Mutations in a minibinder against a bacterial DUF4019 domain-containing protein

Target sequence: MKYFLATVIVSSSLGALPVLADNNVAISKAEVAAKSWLTLTDSGKYAQSWDNAASIFKASISKANWETTLKTVRIPFGDLKSRKLNSATFTRSLPGVPDGEYVVIQFTTQFQNKASAIETVTSTHDKDSLWRVAGYFIK

Starting binder, 92 residues: QLYMSSKEVFEELIEEVEEDIETGSIDDEVFLYFTPAGFLIGIRIDKKGKIPLFVSFFKKGKKVFRKYLPKNKRALLAILKMLLEEIEEDEQ

Predicted structure:
Amino acid sequence: MKYFLATVIVSSSLGALPVLADNNVAISKAEVAAKSWLTLTDSGKYAQSWDNAASIFKASISKANWETTLKTVRIPFGDLKSRKLNSATFTRSLPGVPDGEYVVIQFTTQFQNKASAIETVTSTHDKDSLWRVAGYFIK
Amino acid sequence: QLYMSSKEVFEELIEEVEEDIETGSIDDEVFLYFTPAGFLIGIRIDKKGKIPLFVSFFKKGKKVFRKYLPKNKRALLAILKMLLEEIEEDEQ
């Protein structure tokens, strides 16, 4: 009975750490993909941002419609001033999509003509084994 | 909340536009919501009149892309309420 408590604690703690480490690798790759994708939108390369997006992104909207919508939204903001990563959360399930690997990433961003923006980028582990952007919020 | 459903997005936008109308707010606001579920809305609220108001709407499965150019915030609100009804009917 003296050793009962120690055995339970050790087993529980060790079992959780390997899962978190695996998610941290996915989160790191997803952040790289999101930041790379955002350089395209920041430099006005809206058609290229579609070309680099995940397969579910491309299946959802045509390149022409994406380019037109994103251009209309982003041009008035002007130049990027700063972008700070706030959080990144791994999930296997999001509303309305097949289960998979997703990372929902939030930034606080400043543009020349928009002093405070919240950007949320959803990255997914795509069919080609690369992490790619599957969703984008800005408000 | 990092991720919002289609309904939650429209409800929040409606509340924001209603508040802007009531308070006479002069701030320019731009929103874009594109989800992995294939939902997109692009909306601009520009009180200074330098950039036209717009709504771009896309719904997955239909591959229908609709663009609206409301002339004022009350027309924008009417469009948002109409689109919310459409989304609620699809989710039934």
């Amino acid at each position: 009975m003296k050793y009962f408590l120690a055995t339970v604690i050790v087993s529980s703690s060790l079992g959780a750490l390997p899962v978190l480490a695996d998610n941290n690798v996915a989160i790191s790759k997803a952040e790289v993909a999101a930041k790379s994708w955002l350089t395209l939108t920041d430099s006005g390369k809206y058609a290229q941002s579609w070309d680099n997006a995940a397969s579910i992104f491309k299946a959802s909207i045509s390149k022409a419609n994406w380019e037109t919508t994103l251009k209309t939204v982003r041009i008035p903001f002007g130049d990027l001033k700063s972008r700070k990563l706030n959080s990144a959360t791994f999930t296997r399930s999001l509303p309305g999509v097949p289960d998979g690997e997703y990372v929902v990433i939030q930034f606080t961003t400043q543009f020349q003509n928009k002093a405070s923006a919240i950007e949320t980028v959803t990255s997914t582990h795509d069919k080609d084994s690369l992490w790619r952007v599957a969703g984008y919020f800005i408000k | 909340q990092l991720y919002m459903s289609s309904k939650e997005v429209f409800e929040e936008l409606i509340e924001e536009v209603e508040e802007d109308i009531e308070t006479g707010s002069i701030d320019d606001e731009v929103f874009l919501y594109f989800t992995p579920a294939g939902f997109l809305i692009g909306i601009r609220i520009d009180k200074k009149g330098k950039i036209p108001l717009f709504v771009s709407f896309f719904k997955k499965g239909k591959k229908v892309f609709r663009k609206y150019l409301p002339k004022n915030k009350r027309a924008l609100l009417a469009i948002l309420k109409m689109l919310l009804e459409e989304i609620e009917e699809d989710e039934q």

The site combines target helices, which bear Phe57, Trp66 and Val73, with a strand running from Ala134 to Lys139. The binder's first strand pairs with that strand through backbone hydrogen bonds, while its N-terminal loop lies near target Pro95 and Val104. All structures and binding outcomes here are computed, and none has been measured. Mutations always refer to the binder, and the starting design is the first lead.

1. F31I/F34A changes two first-strand residues: Phe31 rests against target Lys139, and Phe34 against target Phe57, Ser60, Ile61 and Trp66, with a backbone bond to Tyr136. The pair renders the binder far less potent in the prediction. No reliable complex emerges. Alanine probably leaves a hydrophobic hollow empty, though Ile31 may share the blame.

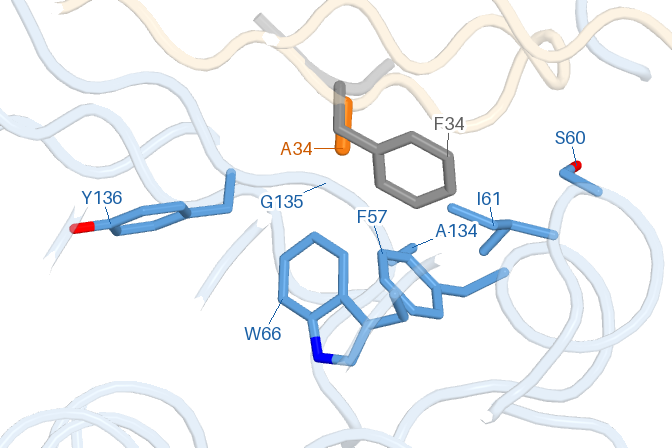
F34A beside target Phe57, Ile61 and Trp66, with the old side chain gray, the new one orange and target residues blue. Throughout, dashed lines are the polar contacts of just the one model drawn; only those that persist from model to model count as bonds in the text.

2. P36F/R44T replaces a loop proline touching target Thr122 and Ala134, and a second-strand arginine hydrogen-bonded to the backbone of target Thr72. Swap these in and predicted binding ends up much weaker. The model cannot place the binder with confidence. Phenylalanine may crowd the loop, and threonine is probably too short to replace arginine's bond.

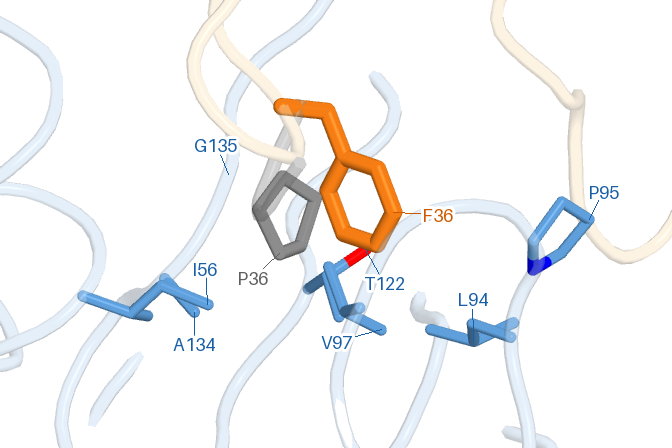
P36F near target Val97, Thr122 and Ala134.

3. V30S/P36I alters first-strand Val30, which lies against target Val73 and Phe77, and Pro36, next to target Thr122 and Ala134. This candidate's engagement with the target likely fades sharply. With no dependable pose, the cause is uncertain, but branched isoleucine may fit poorly where proline's compact ring restrains the loop.

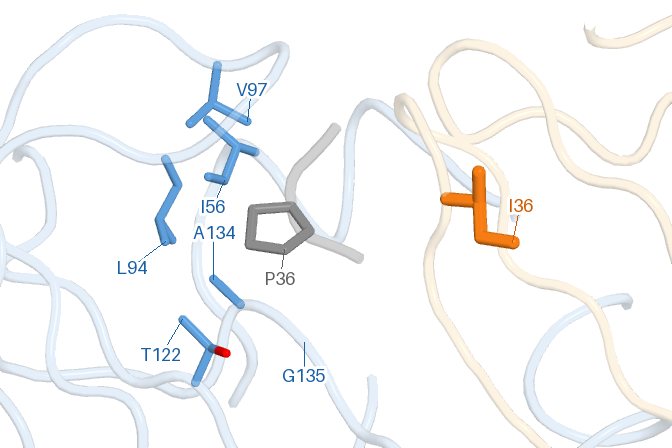
P36I laid onto the earlier design's pose, near target Thr122 and Ala134.

4. L2M/F54L changes N-terminal Leu2, on target Val104 and Gln106, and third-strand Phe54, on target Thr72. The mutations render the binder less potent, as modelled. Met2 keeps both contacts and adds target Ala6 and Ser87, but Leu54 has no stable partner. Binder Tyr3 also loses its hydrogen bond to target Pro95, and binder Pro36 and Leu40 leave target Thr122 and Trp66, respectively. Leucine may lack the ring's reach to the target helix.

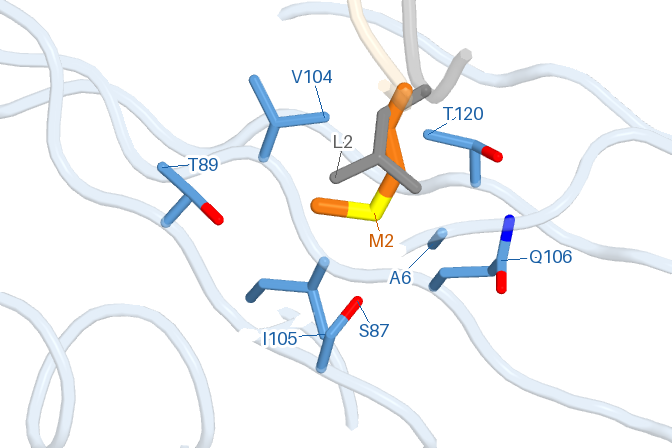
L2M among target Ala6, Ser87, Val104 and Gln106.

5. M4Y/F34K replaces loop residue Met4, which grazes target Phe137, and Phe34, nestled among target Phe57, Ile61 and Trp66. With these in place, the binder is predicted to be far weaker. No convincing pose is found. Burying lysine's charge among nonpolar side chains would be costly, and Tyr4's effect cannot be separated from it.

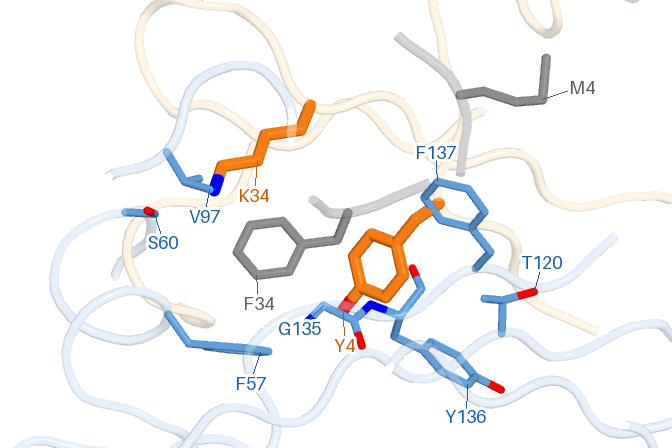
M4Y/F34K laid onto the earlier design's pose, near target Phe57, Tyr136 and Phe137.

6. L32R/F54Y changes Phe54, beside target Thr72, and first-strand Leu32, which contacts target Trp66, Val73 and Tyr136 and bonds to Ile138 backbone to backbone. Modelled engagement drops steeply. The complex is too uncertain to read. A charged arginine seems ill suited to leucine's greasy seat, although tyrosine's added hydroxyl could also matter.

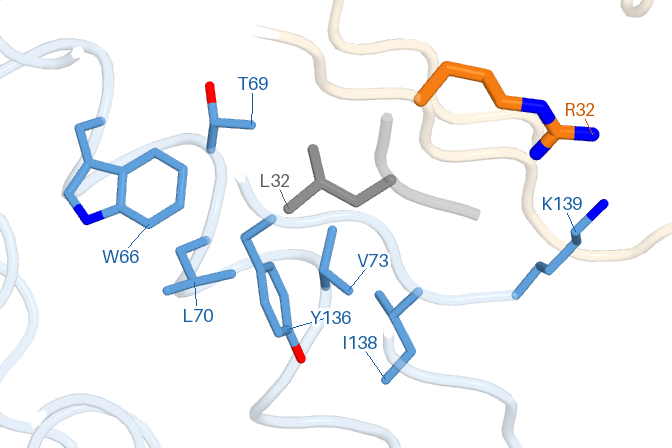
L32R among target Trp66, Val73, Tyr136 and Ile138.

7. P36M/R44M puts methionine in place of both the proline on target Thr122 and Ala134 and the arginine bonded to target Thr72. This renders the binder much less potent in the model. Again there is no trustworthy pose. Methionine offers neither proline's rigidity nor arginine's hydrogen-bond donors, and either loss could be responsible.

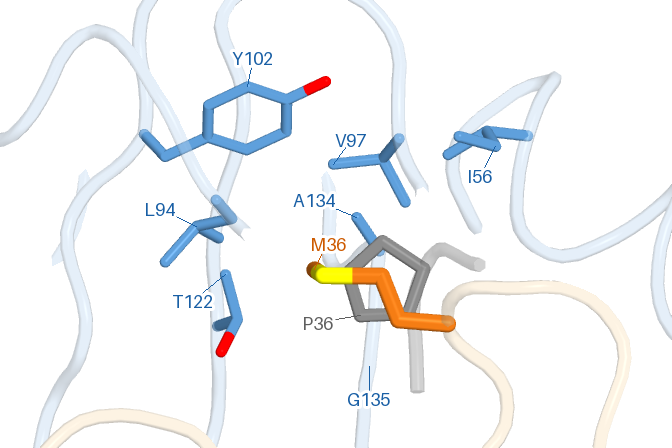
P36M near target Val97, Thr122 and Ala134.

8. F31I/L32R alters neighbors on the pairing strand, Phe31 on target Lys139 and Leu32 on target Trp66, Val73 and Tyr136. Swap in both and the expected result is a far weaker binder. Its placement is unresolved. Removing a ring from one face of the strand while charging the other plausibly disrupts the pairing.

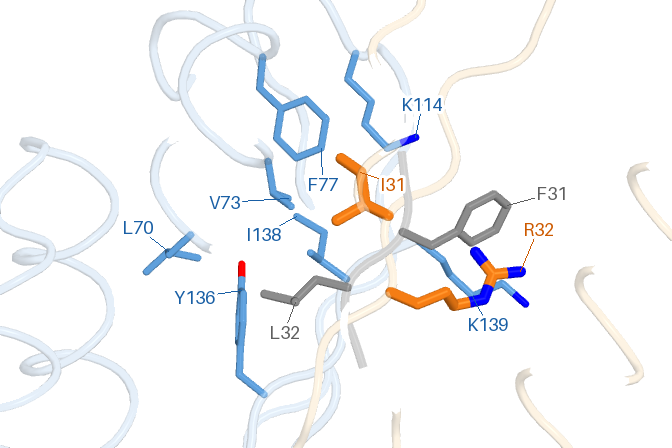
F31I/L32R laid onto the earlier design's pose, near target Val73, Tyr136 and Lys139.

9. G38S/F54N changes second-strand Gly38, which just brushes target Ser60, and Phe54, on target Thr72. The candidate's predicted engagement fades. Neither new residue holds a lasting contact, and binder Pro36 trades target Thr122 for Val97. Small, polar asparagine probably cannot cover the helix surface as phenylalanine does.

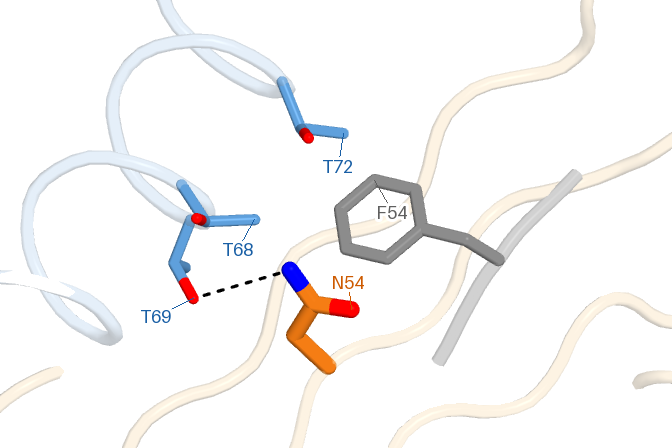
F54N near target Thr68, Thr69 and Thr72, with the old binder laid onto the new pose.

10. L2K/E12K replaces Leu2, on target Val104 and Gln106, and first-helix Glu12, marginally in contact with target Lys139. The pair renders the binder less potent by prediction. The pose shifts: Lys2 finds no regular partner, Lys12 meets target Leu5, and binder Ser5 settles on target Pro95 as binder Tyr3 loses its bond there. Lysine may suit the nonpolar Val104 poorly, and the charge reversal near Lys139 may add repulsion.

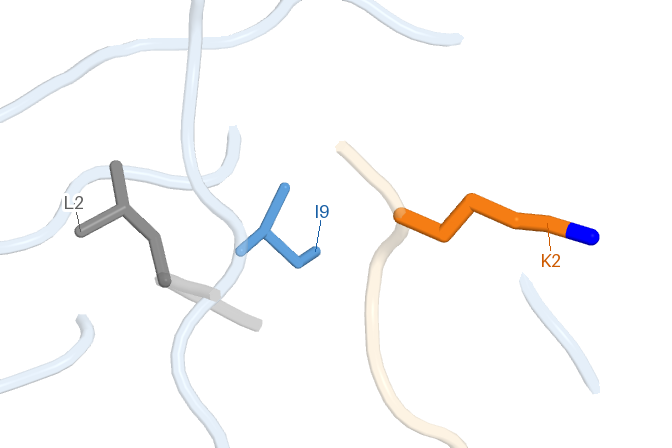
L2K with target Ile9, the old binder laid onto the new pose.

11. Y3H/E12P changes loop residue Tyr3, which lies on target Leu94 and Pro95 and bonds to the latter's backbone, and Glu12, at the fringe of target Lys139. With these swapped in, computed binding is much weaker. No credible complex results. Proline can break the binder's helix, and histidine offers less nonpolar surface than tyrosine, so both are suspects.

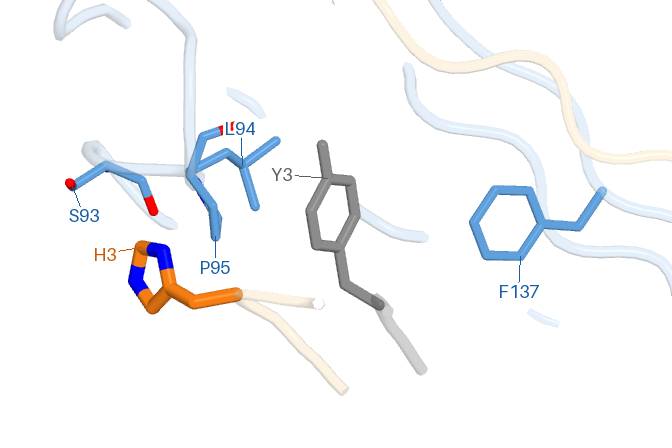
Y3H laid onto the earlier design's pose, near target Leu94, Pro95 and Phe137.

12. F31Y/G38T adds a hydroxyl to the ring on target Lys139 and a side chain to the glycine skimming target Ser60. Engagement likely falls off greatly. The model settles on no firm pose. Glycine may allow a backbone shape or close approach that threonine forbids, but the hydroxyl is not ruled out.

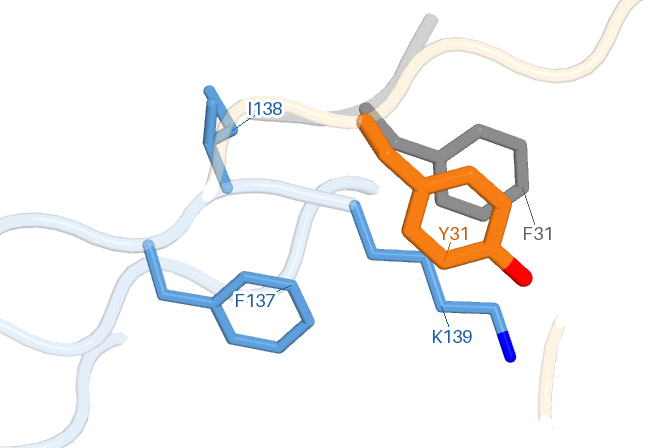
F31Y beside target Phe137, Ile138 and Lys139.

13. L2P/F58M changes Leu2, on target Val104 and Gln106, and third-strand Phe58, on target Ser60. The pair renders the binder far more potent in the prediction and becomes the current lead. Pro2 keeps only Val104, and Met58 has no persistent contact. Binder Phe54 gains target Thr68 and Thr69, binder Leu32 exchanges target Trp66 for Leu70, and binder Tyr3 loses its bond to Pro95. Proline may stiffen the terminus, or removing the ring at 58 may let the sheet settle against the helix; the contacts do not decide between these.

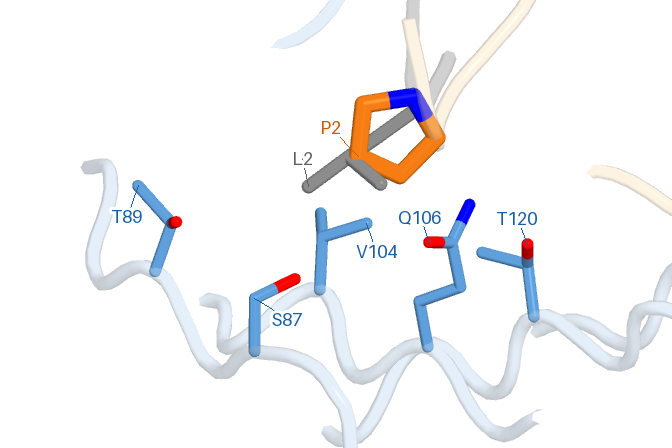
L2P near target Thr89, Val104 and Gln106.

14. I43M/K63R, made on this new lead, replaces second-strand Ile43, in faint contact with target Val73, and fourth-strand Lys63, on target Ser60. Swap these in and the modelled binder ends up far weaker. Met43 holds no stable contact, and Arg63 only grazes target Asn65. Binder Leu32 returns from target Leu70 to Trp66, and binder Met58 reaches target Ser60, while binder Arg44 and Phe54 lose target Pro76 and Thr68, respectively. Though conservative, the changes appear to reseat the sheet.

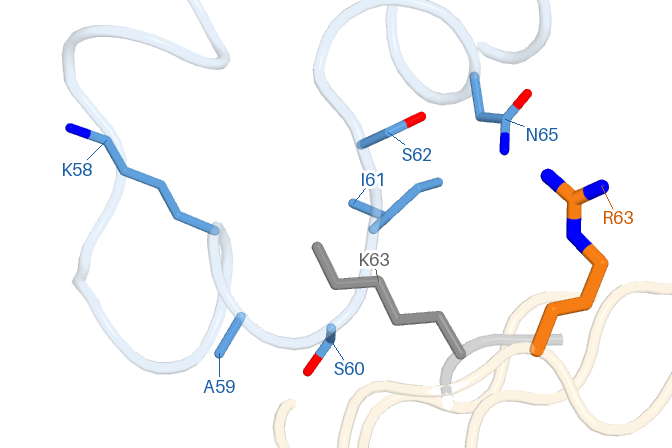
K63R near target Ala59, Ser60 and Asn65.

15. Q1S/V30S changes Gln1, which has no regular target contact, and Val30, on target Val73 and Phe77. Predicted engagement intensifies, and this candidate becomes the current lead. Ser30 keeps both contacts and hydrogen-bonds to the Val73 backbone, Ser1 brushes target Pro95, and binder Leu32 regains target Trp66. The new bond is a plausible cause, though Ser1 may contribute. The result also points to P36I as the trouble in candidate 3, albeit on a different background.

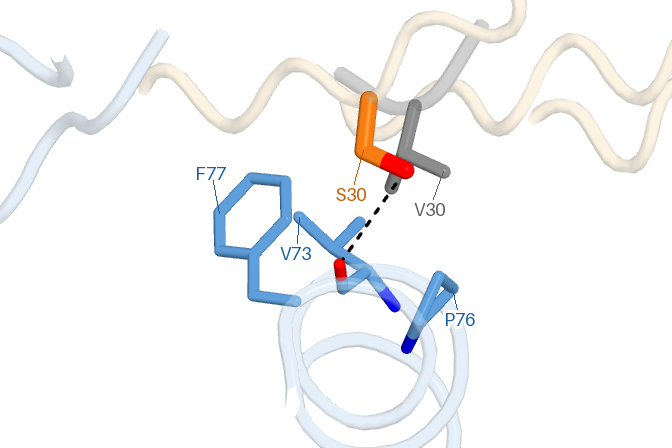
V30S beside target Val73, Pro76 and Phe77.

16. I26T/K63P alters loop residue Ile26, which makes no lasting target contact, and Lys63, which now both touches target Ser60 and bonds to the backbone of Ala59. The mutations render the binder much less potent, as computed. Thr26 remains uninvolved, and Pro63 only skims Ser60. Binder Ser30 loses its hydrogen bond, and binder Ala37 and Pro52 leave target Gly96 and Thr72, respectively. Binder Ser5 and Pro36 gain target Pro95 and Val97. Proline cannot donate lysine's bond and may distort the strand.

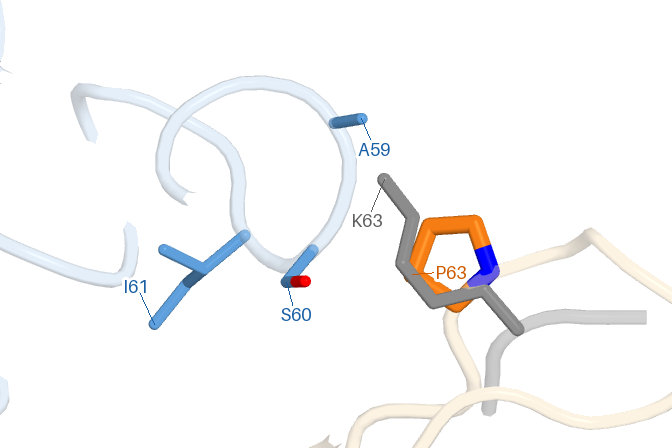
K63P beside target Ala59, Ser60 and Ile61.

The best design is candidate 15, which carries Q1S/L2P/V30S/F58M and is predicted, with a confident interface, to bind far better than the start.

Final sequence: SPYMSSKEVFEELIEEVEEDIETGSIDDESFLYFTPAGFLIGIRIDKKGKIPLFVSFMKKGKKVFRKYLPKNKRALLAILKMLLEEIEEDEQ

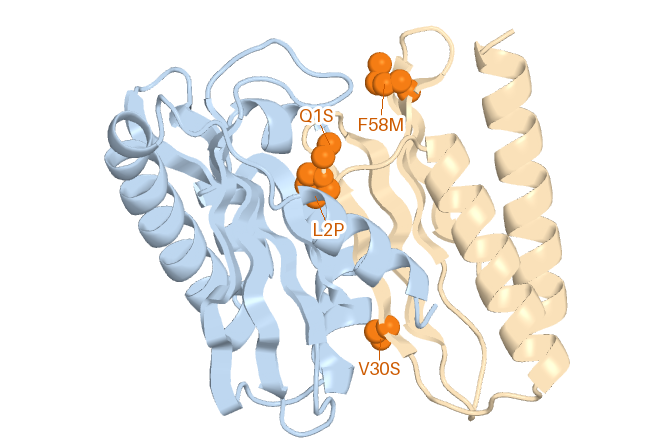
The final complex, target pale blue and binder pale orange, with side chains that differ from the start as orange spheres.

The predictions favor a binder strand paired with target Tyr136 and Ile138, carrying leucine at 32 and phenylalanine at 34 into the nonpolar surface around target Trp66. They also favor keeping binder Phe31 on target Lys139, Pro36 on Thr122 and Ala134, Phe54 across Thr68, Thr69 and Thr72, Tyr3 on Leu94 and Phe137, and glycine at 38. At the edges, the preferred residues are a small hydrogen-bond donor at 30 for target Val73, lysine at 63 for Ala59, long Arg44 for Thr72 and Pro76, and Pro2 together with Met58. In the final model, the binder's first helix also meets target Met1 and Phe4, a contact little explored here.

The changes to avoid, by these predictions, are charge at 32 or 34, smaller side chains at 34 or 54, bulk at 36, and proline at 12 or 63. Because every candidate carries paired mutations, each single-position preference remains an inference.